The starting design was a 75-residue minibinder that lay against an HTH asnC-type domain-containing protein, pairing one of its strands with a target strand and resting its first helix on the neighboring helical surface.

Target sequence, possibly a single domain of the protein: MQLDTTDLRILQVLQEDGRISNQDLAERVALSPSACLRRVRMLEEGGAITGYRAQLGRAALGLELEAIVQVSMRQDVTGWHETFMAAVQSWPEIVAAYIITGDCNYILRVQAPNLQHYSEFIIERLYKTPGVMDIRSNIVLRTIKDRDGGLALLMEARGVRPLEGKATGKGGRAK

Starting binder: PSDAELEERLRQGMLAVMRDFFPKVEALLRRVAADPDRNYSLYREYDSDRDTLTVRYEYRPGFERLVFRIRRKPR

A model of the two together, with the target as the first chain:
């Protein structure tokens, strides 16, 4: 699937306002409503749009704590990685997990309502997982950026200027 | 003591350290806000023959860190 300038701008607008009407979207990208709808359907069918989801505010939900967690596993047992990855998938506290290069095996992004919940999660779940040898947590004191930058990077690399309007193209603000 | 009893003692020891540490960090953060030109630190450790838990908060102007580490000892 090849994405042209108009497709990239449709994606930009939808990423900033997923509830925009097709009529308003078409106006923003200078298409007829029928042409715009056809393009959005092609982006969905082609996999450029995989879904629509509400973006939730952690503070309003009482999820005030976030941590970056490094986990190292025993190197002499081959089954631990599959067991650990399955456990990670089951835990709602883990919002992201990565297999990484370097001295530890995994980086996790963990959220919790408070330090007590976080401590219990670390001790009762991560620590007890077979094969875990070292857990190092760094508590996030302040988040300074967390927007997905992949679309903006692609638009910049192709020389496509973002549309101006309801939201800025970089670090859009939510109140 | 059985292995299960030892695991429970270890868990309770780690939780006790966490329960003592966190309110002290919260109190220390208020002191930092009131006088941010000083250095502050808080350190607690639970060390057993099977595991260590360390928790550390460090603050100085331009630097702040809160770290929790659990490390299993080799057997």
């Amino acid at each position: 699937m090849q994405l042209d300038t108009t497709d990239l701008r449709i994606l930009q607008v939808l990423q900033e306002d997923g509830r925009i009407s097709n009529q308003d979207l078409a106006e923003r990208v200078a298409l007829s409503p029928s042409a715009c709808l056809r393009r959005v359907r092609m982006l969905e069918e082609g996999g450029a749009i995989t879904g629509y989801r509400a973006q939730l505010g952690r503070a309003a939900l009482g999820l005030e704590l976030e941590a970056i967690v490094q986990v190292s596993m025993r190197q002499d047992v081959t089954g631990w990685h599959e067991t650990f990855m399955a456990a990670v998938q089951s835990w709602p506290e883990i919002v992201a997990a990565y297999i990484i290069t370097g001295d530890c095996n995994y980086i996790l992004r963990v959220q919790a309502p408070n330090l007590q919940h976080y401590s219990e999660f670390i001790i009762e779940r991560l620590y007890k997982t077979p094969g875990v040898m070292d857990i190092r947590s760094n508590i996030v004191l302040r988040t300074i950026k967390d927007r997905d930058g992949g679309l903006a990077l692609l638009m910049e690399a192709r020389g496509v200027r973002p549309l101006e309007g309801k939201a800025t193209g970089k670090g859009g603000r939510a109140k | 003591p059985s292995d299960a009893e030892l695991e429970e003692r270890l868990r309770q020891g780690m939780l006790a350290v966490m329960r003592d540490f966190f309110p002290k960090v919260e109190a220390l953060l208020r002191r930092v806000a009131a006088d941010p030109d000083r250095n502050y630190s808080l350190y607690r450790e639970y060390d057993s023959d099977r595991d260590t838990l360390t928790v550390r908060y460090e603050y100085r102007p331009g630097f702040e860190r809160l770290v929790f580490r659990i490390r299993r000892k080799p057997r």

All structures were computed, and the outcomes were judged from the modelled interfaces rather than measured. Residues belong to the binder unless marked as the target's.

On strand 3, L66, F68, I70 and R72 made backbone hydrogen bonds with target I139, S137, I135 and M133, respectively, while R69 formed a salt bridge with target D134. On helix 1, R11, M14, L15 and M18 gathered around target I123, and F22 met target L115. Target Y127 lay against L10, D51, I70 and R72. Each variant was compared with its parent, the best design up to that point.

V67S was predicted to be deleterious and was not kept. In the parent, this strand 3 valine only grazed target R136, S137 and N138, yet with serine the binder could not be placed reliably. Valine favors strand geometry more than serine does, so it may have supported the pairing indirectly.

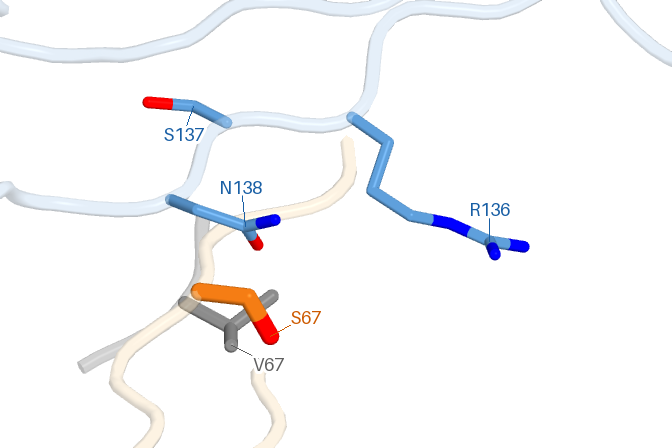
V67S near target R136, S137 and N138, with the old side chain in gray, the new one in orange and target residues in blue. Here and below, any dashes link polar atoms that lie close in one sampled model; a bond that most other predictions lack is treated as absent in the text.

R72L gave a large predicted loss and was dropped. The arginine on strand 3 had hydrogen-bonded to the backbone of target Y127 and V132 and lain against target Y127 and M133. The variant had no dependable pose, perhaps because leucine offered neither those side-chain hydrogen bonds nor enough reach and surface to replace them.

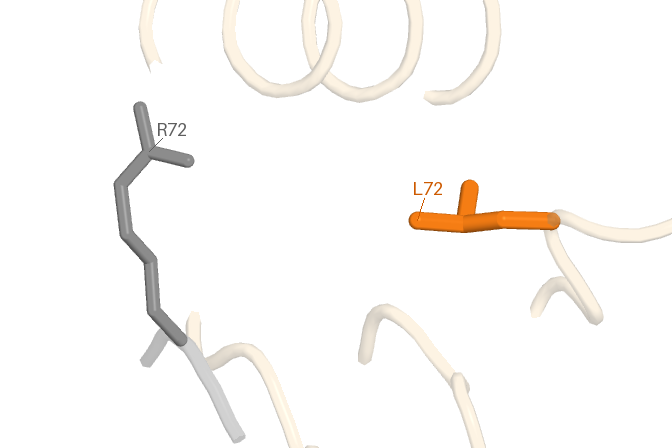
R72L, with the parent superposed on the variant's pose.

E64L was computed to be unfavorable, so the glutamate stayed. From strand 3 it had contacted target L141, a seemingly good partner for another leucine, but the variant's placement was uncertain. That contact does not explain the loss.

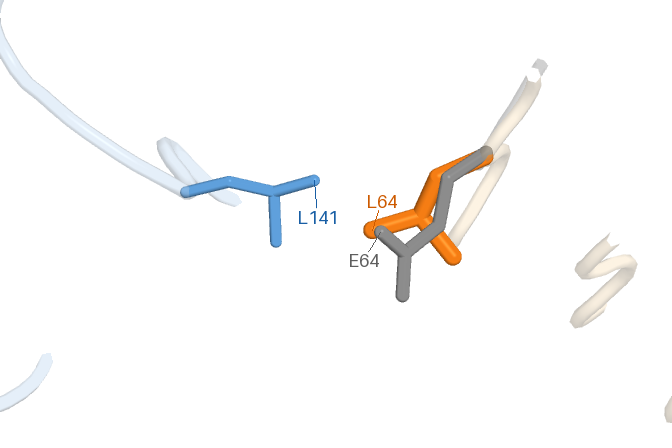
E64L beside target L141.

I70W was predicted to be damaging and was set aside. I70 had paired with the backbone of target I135 while its side chain met target Y127. No convincing complex emerged with tryptophan, whose large ring may have been hard to fit where the target's strand and helix meet.

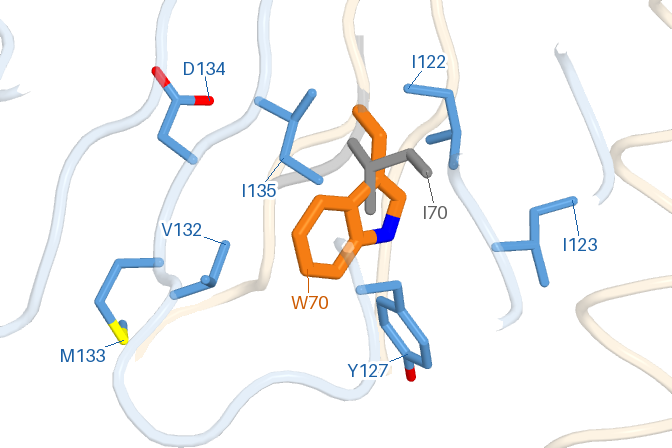
I70W among target I122, I123, Y127 and V132 through I135.

R11A was predicted to be beneficial, and this variant became the parent. The helix 1 arginine had leaned on target I123 and formed a salt bridge with target E124, whereas alanine only brushed these residues and target K128. E8 gained a salt bridge with target K128, while L10 lost its packing with target Y127 and F68 with target I139. A small side chain may have let the helix settle better, outweighing the lost ion pair.

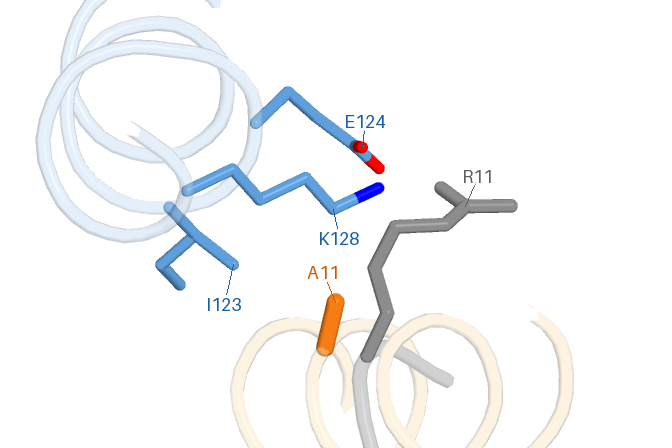
R11A with target I123, E124 and K128.

Together, A11L, F68Y and R71L were computed to be strongly unfavorable and were discarded. A11 had sat near target I123, F68 against target Y118, I122, I123 and S137, and R71 against target D134. The variant lacked a reliable pose. Added bulk on the helix, a hydroxyl in a nonpolar patch or a lost positive charge beside an aspartate could each have contributed.

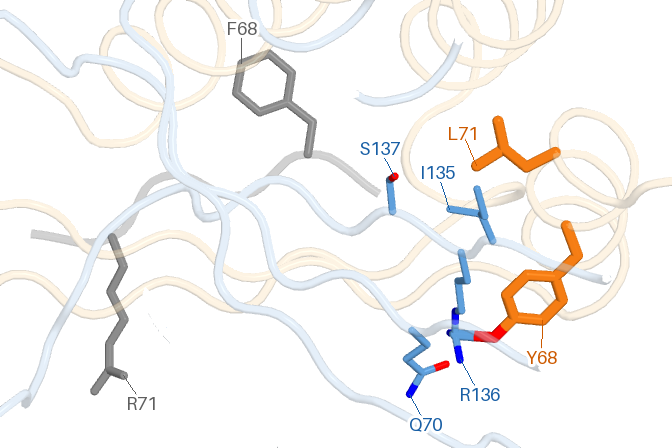
F68Y and R71L with target Q70, I135, R136 and S137, the parent overlaid on the variant's pose.

F68M brought a predicted gain and was carried forward. Methionine kept the contacts with target I122 and I123 and the backbone pairing with target S137, though not the ring's contact with target Y118 in this model. L15 also came to rest on target E124. A flexible nonpolar chain may fit this patch more easily than a rigid ring.

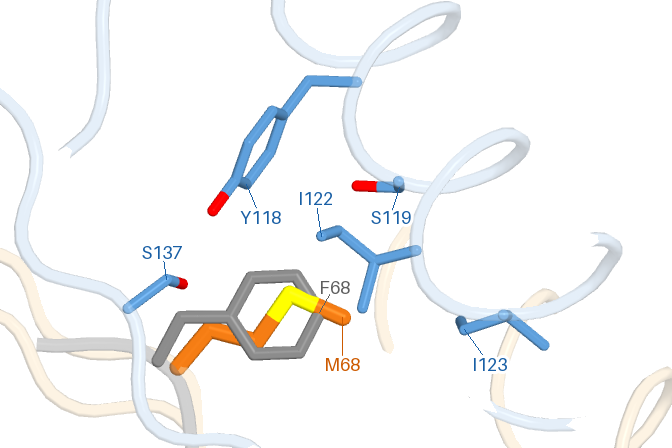
F68M facing target Y118, S119, I122, I123 and S137.

Q12F with R69K was predicted to be highly damaging, and neither was kept. Q12 on helix 1 had hydrogen-bonded to target E124, and R69 had bridged to target D134 while lying along target R136. The binder's position became uncertain. Phenylalanine cannot make glutamine's hydrogen bond and lysine lacks arginine's broad charged group, but their effects were not separated.

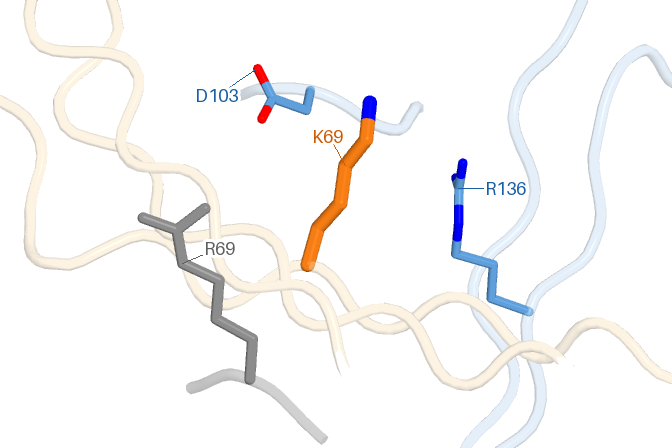
R69K with target D103 and R136, the parent superposed on the variant's pose.

For V67M the result was a large predicted loss, and valine remained. Its light contacts with target R136, S137 and N138 gave way to a poorly defined complex. Since both smaller serine and longer methionine fared worse, valine's branched, strand-favoring shape may matter more than hydrophobicity alone.

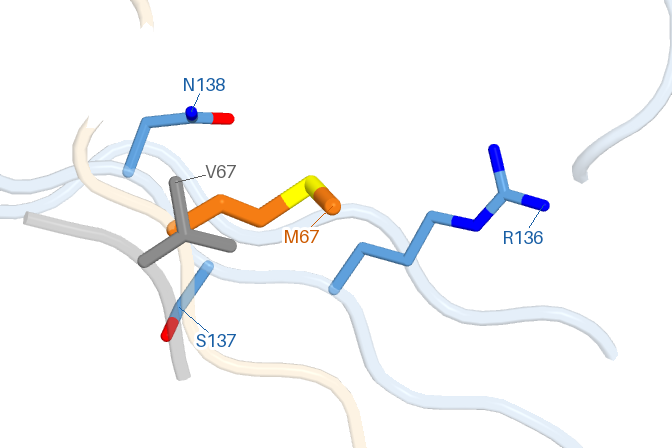
V67M alongside target R136, S137 and N138.

The combination of E7L, E8K and E64T was computed to be very unfavorable and was rejected. On helix 1, E7 had touched target K128 and E8 had formed a salt bridge with it, while E64 met target L141. No trustworthy pose remained. Reversing the charge beside a target lysine is a plausible cause, though it was not tested alone.

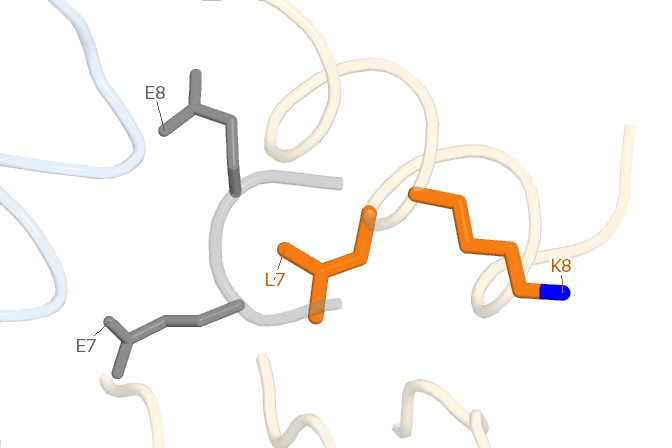
E7L and E8K, with the parent overlaid on the variant's pose.

L10D plus D51V was predicted to be advantageous, and both entered the parent. Position 10 on helix 1 only skimmed target Y127 before and after. On strand 2, valine gave up the aspartate's hydrogen bond to that tyrosine but still packed against it, and F22 gained contact with target Q116. A nonpolar neighbor may suit the tyrosine ring, although either mutation could account for the gain.

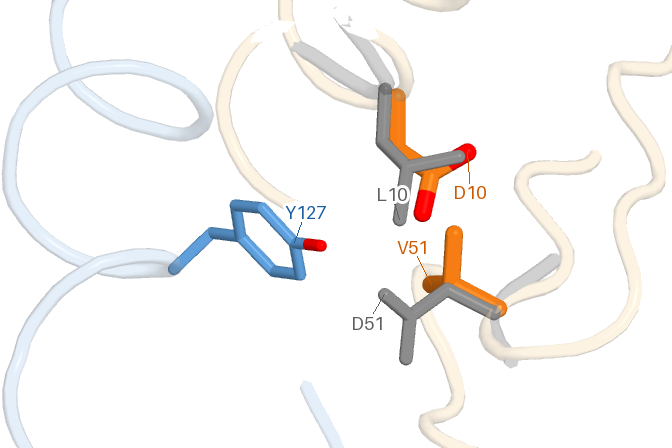
D51V and L10D around target Y127.

D10I, V51M and I70R were jointly predicted to be severely deleterious and were not adopted. These positions had all bordered target Y127, with I70 also against target I135, and the variant could not be docked with confidence. A charge at the nonpolar site of I70 may have been costly, as may extra bulk around the tyrosine.

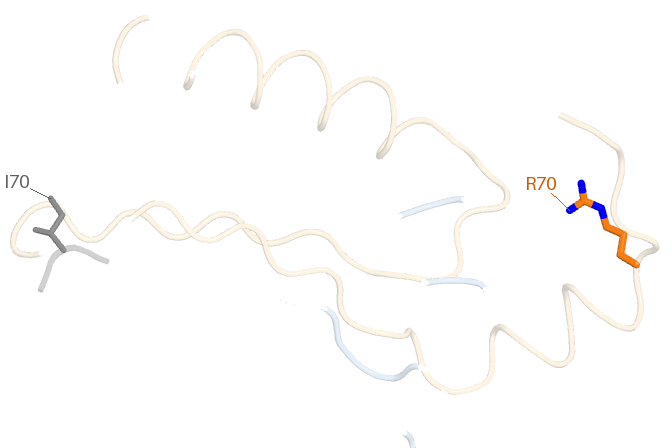
I70R, with the parent laid over the variant's pose.

A11N with V67E produced a predicted loss, leaving the parent unchanged. Both sites had made only glancing contact. Now asparagine rested on target I123, and glutamate lay against target R136 and N138, hydrogen-bonding to the latter. Other contacts appeared, including L53 with target I123, but E7 lost its hold on target Y127 and K128. The new contacts may not have repaid the cost of replacing alanine and valine with polar groups.

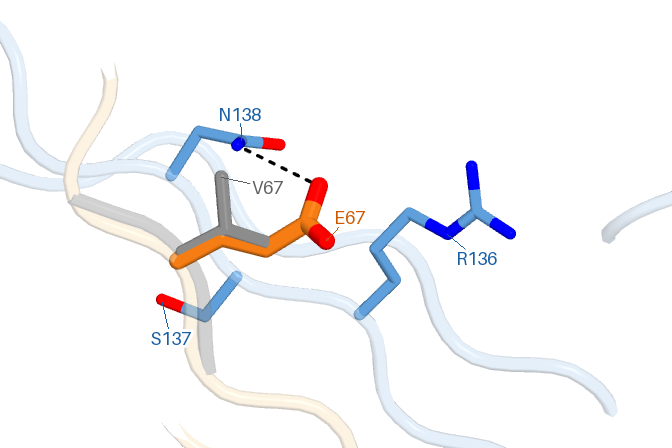
V67E next to target R136, S137 and N138.

Pairing R69Y with I70R was computed to be sharply unfavorable, and both were dropped. The side chains that had bridged to target D134 and packed against target Y127 and I135 were replaced, and no reliable pose was found. Every variant altering either position fared far worse, which suggests that both matter, though each carried other mutations except I70W, whose loss was more moderate.

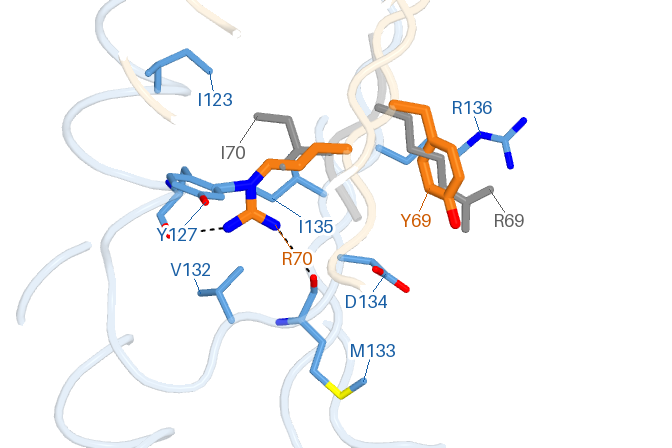
I70R and R69Y with target I123, Y127 and V132 through R136.

E7M, F22I and V25Y, all on helix 1, were predicted to be beneficial as a set and were retained. Methionine kept the glutamate's contacts with target Y127 and K128. Isoleucine held on to target L115 and Q116 but lost target S119, while tyrosine reached target L115 from a site with no consistent contact before. L53 also met target I123. Fuller coverage of target L115 is a reasonable, unproven explanation.

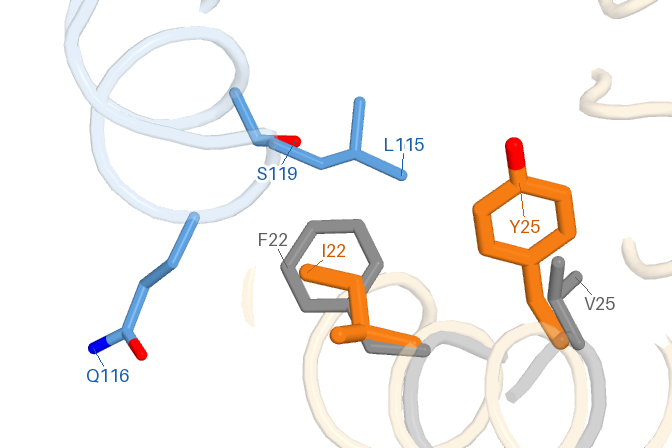
F22I and V25Y by target L115, Q116 and S119.

R72F was predicted to be neutral, so arginine stayed. Phenylalanine lost the side-chain hydrogen bonds but packed against target Y127, V132 and M133 and preserved the backbone pairing with target M133. L53 lost contact with target I123. A broad ring may compensate where leucine did not, although R72L was made in a different parent.

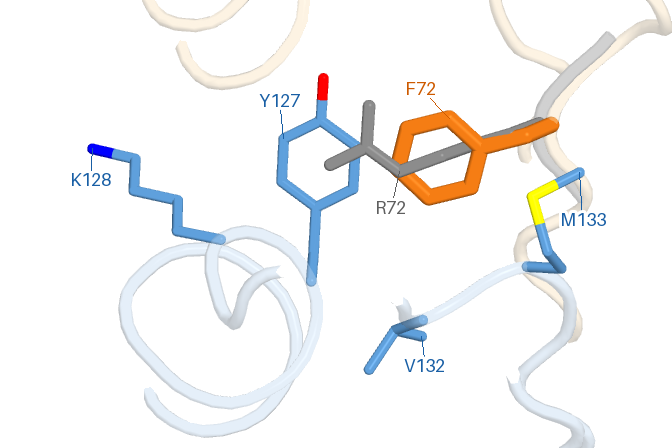
R72F with target Y127, K128, V132 and M133.

A4E, M7E and A34R were predicted to be tolerated, with no clear change, and were not carried forward. Helix 1 positions 4 and 34 made no lasting target contact in either form, and position 7 met target Y127 and K128 with either side chain. This hints that the earlier gain owed more to F22I or V25Y than to E7M.

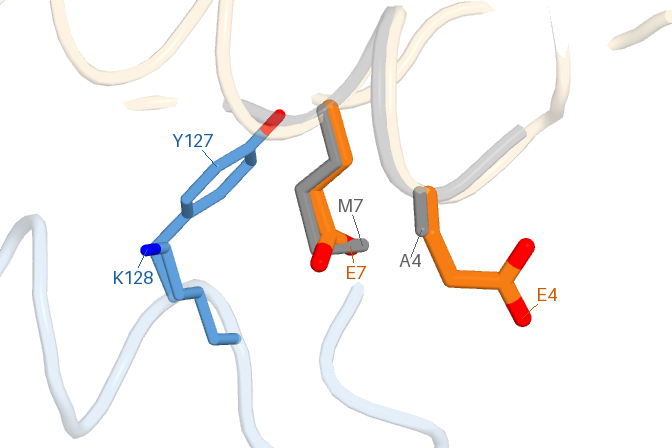
M7E and A4E, shown with target Y127 and K128.

The best design carried E7M, L10D, R11A, F22I, V25Y, D51V and F68M. It was computed to be far more favorable than the start, with a confidently modelled interface.

Final binder: PSDAELMERDAQGMLAVMRDFIPKYEALLRRVAADPDRNYSLYREYDSDRVTLTVRYEYRPGFERLVMRIRRKPR

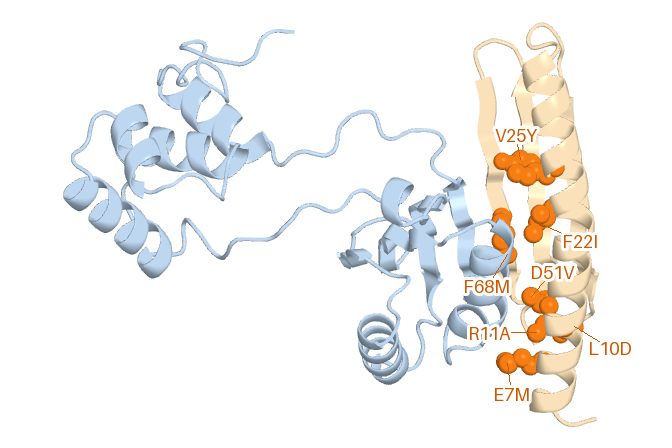
The whole final complex, with the target in pale blue, the binder in pale orange and side chains that differ from the start as orange spheres.

Against this target, the predictions favored a strand that pairs through binder positions 66, 68, 70 and 72 with the target stretch from M133 to I139. They preferred valine at 67, flexible methionine at 68 against target I122 and I123, and isoleucine at 70 against target Y127. Arginine at 69 remained the partner for target D134, and position 72 accepted arginine or phenylalanine. Elsewhere they favored a small residue at 11 and largely nonpolar cover for the target's helical surface: M14 and L15 on target I123, I22 and Y25 on target L115, and V51 on target Y127, with acidic E8 near target K128. They argued against leucine at 64 or 72, serine or methionine at 67 and tryptophan at 70. On the weaker evidence of combined mutations, they also disfavored arginine at 70, replacing R69, enlarging A11 and reversing the charge of E8.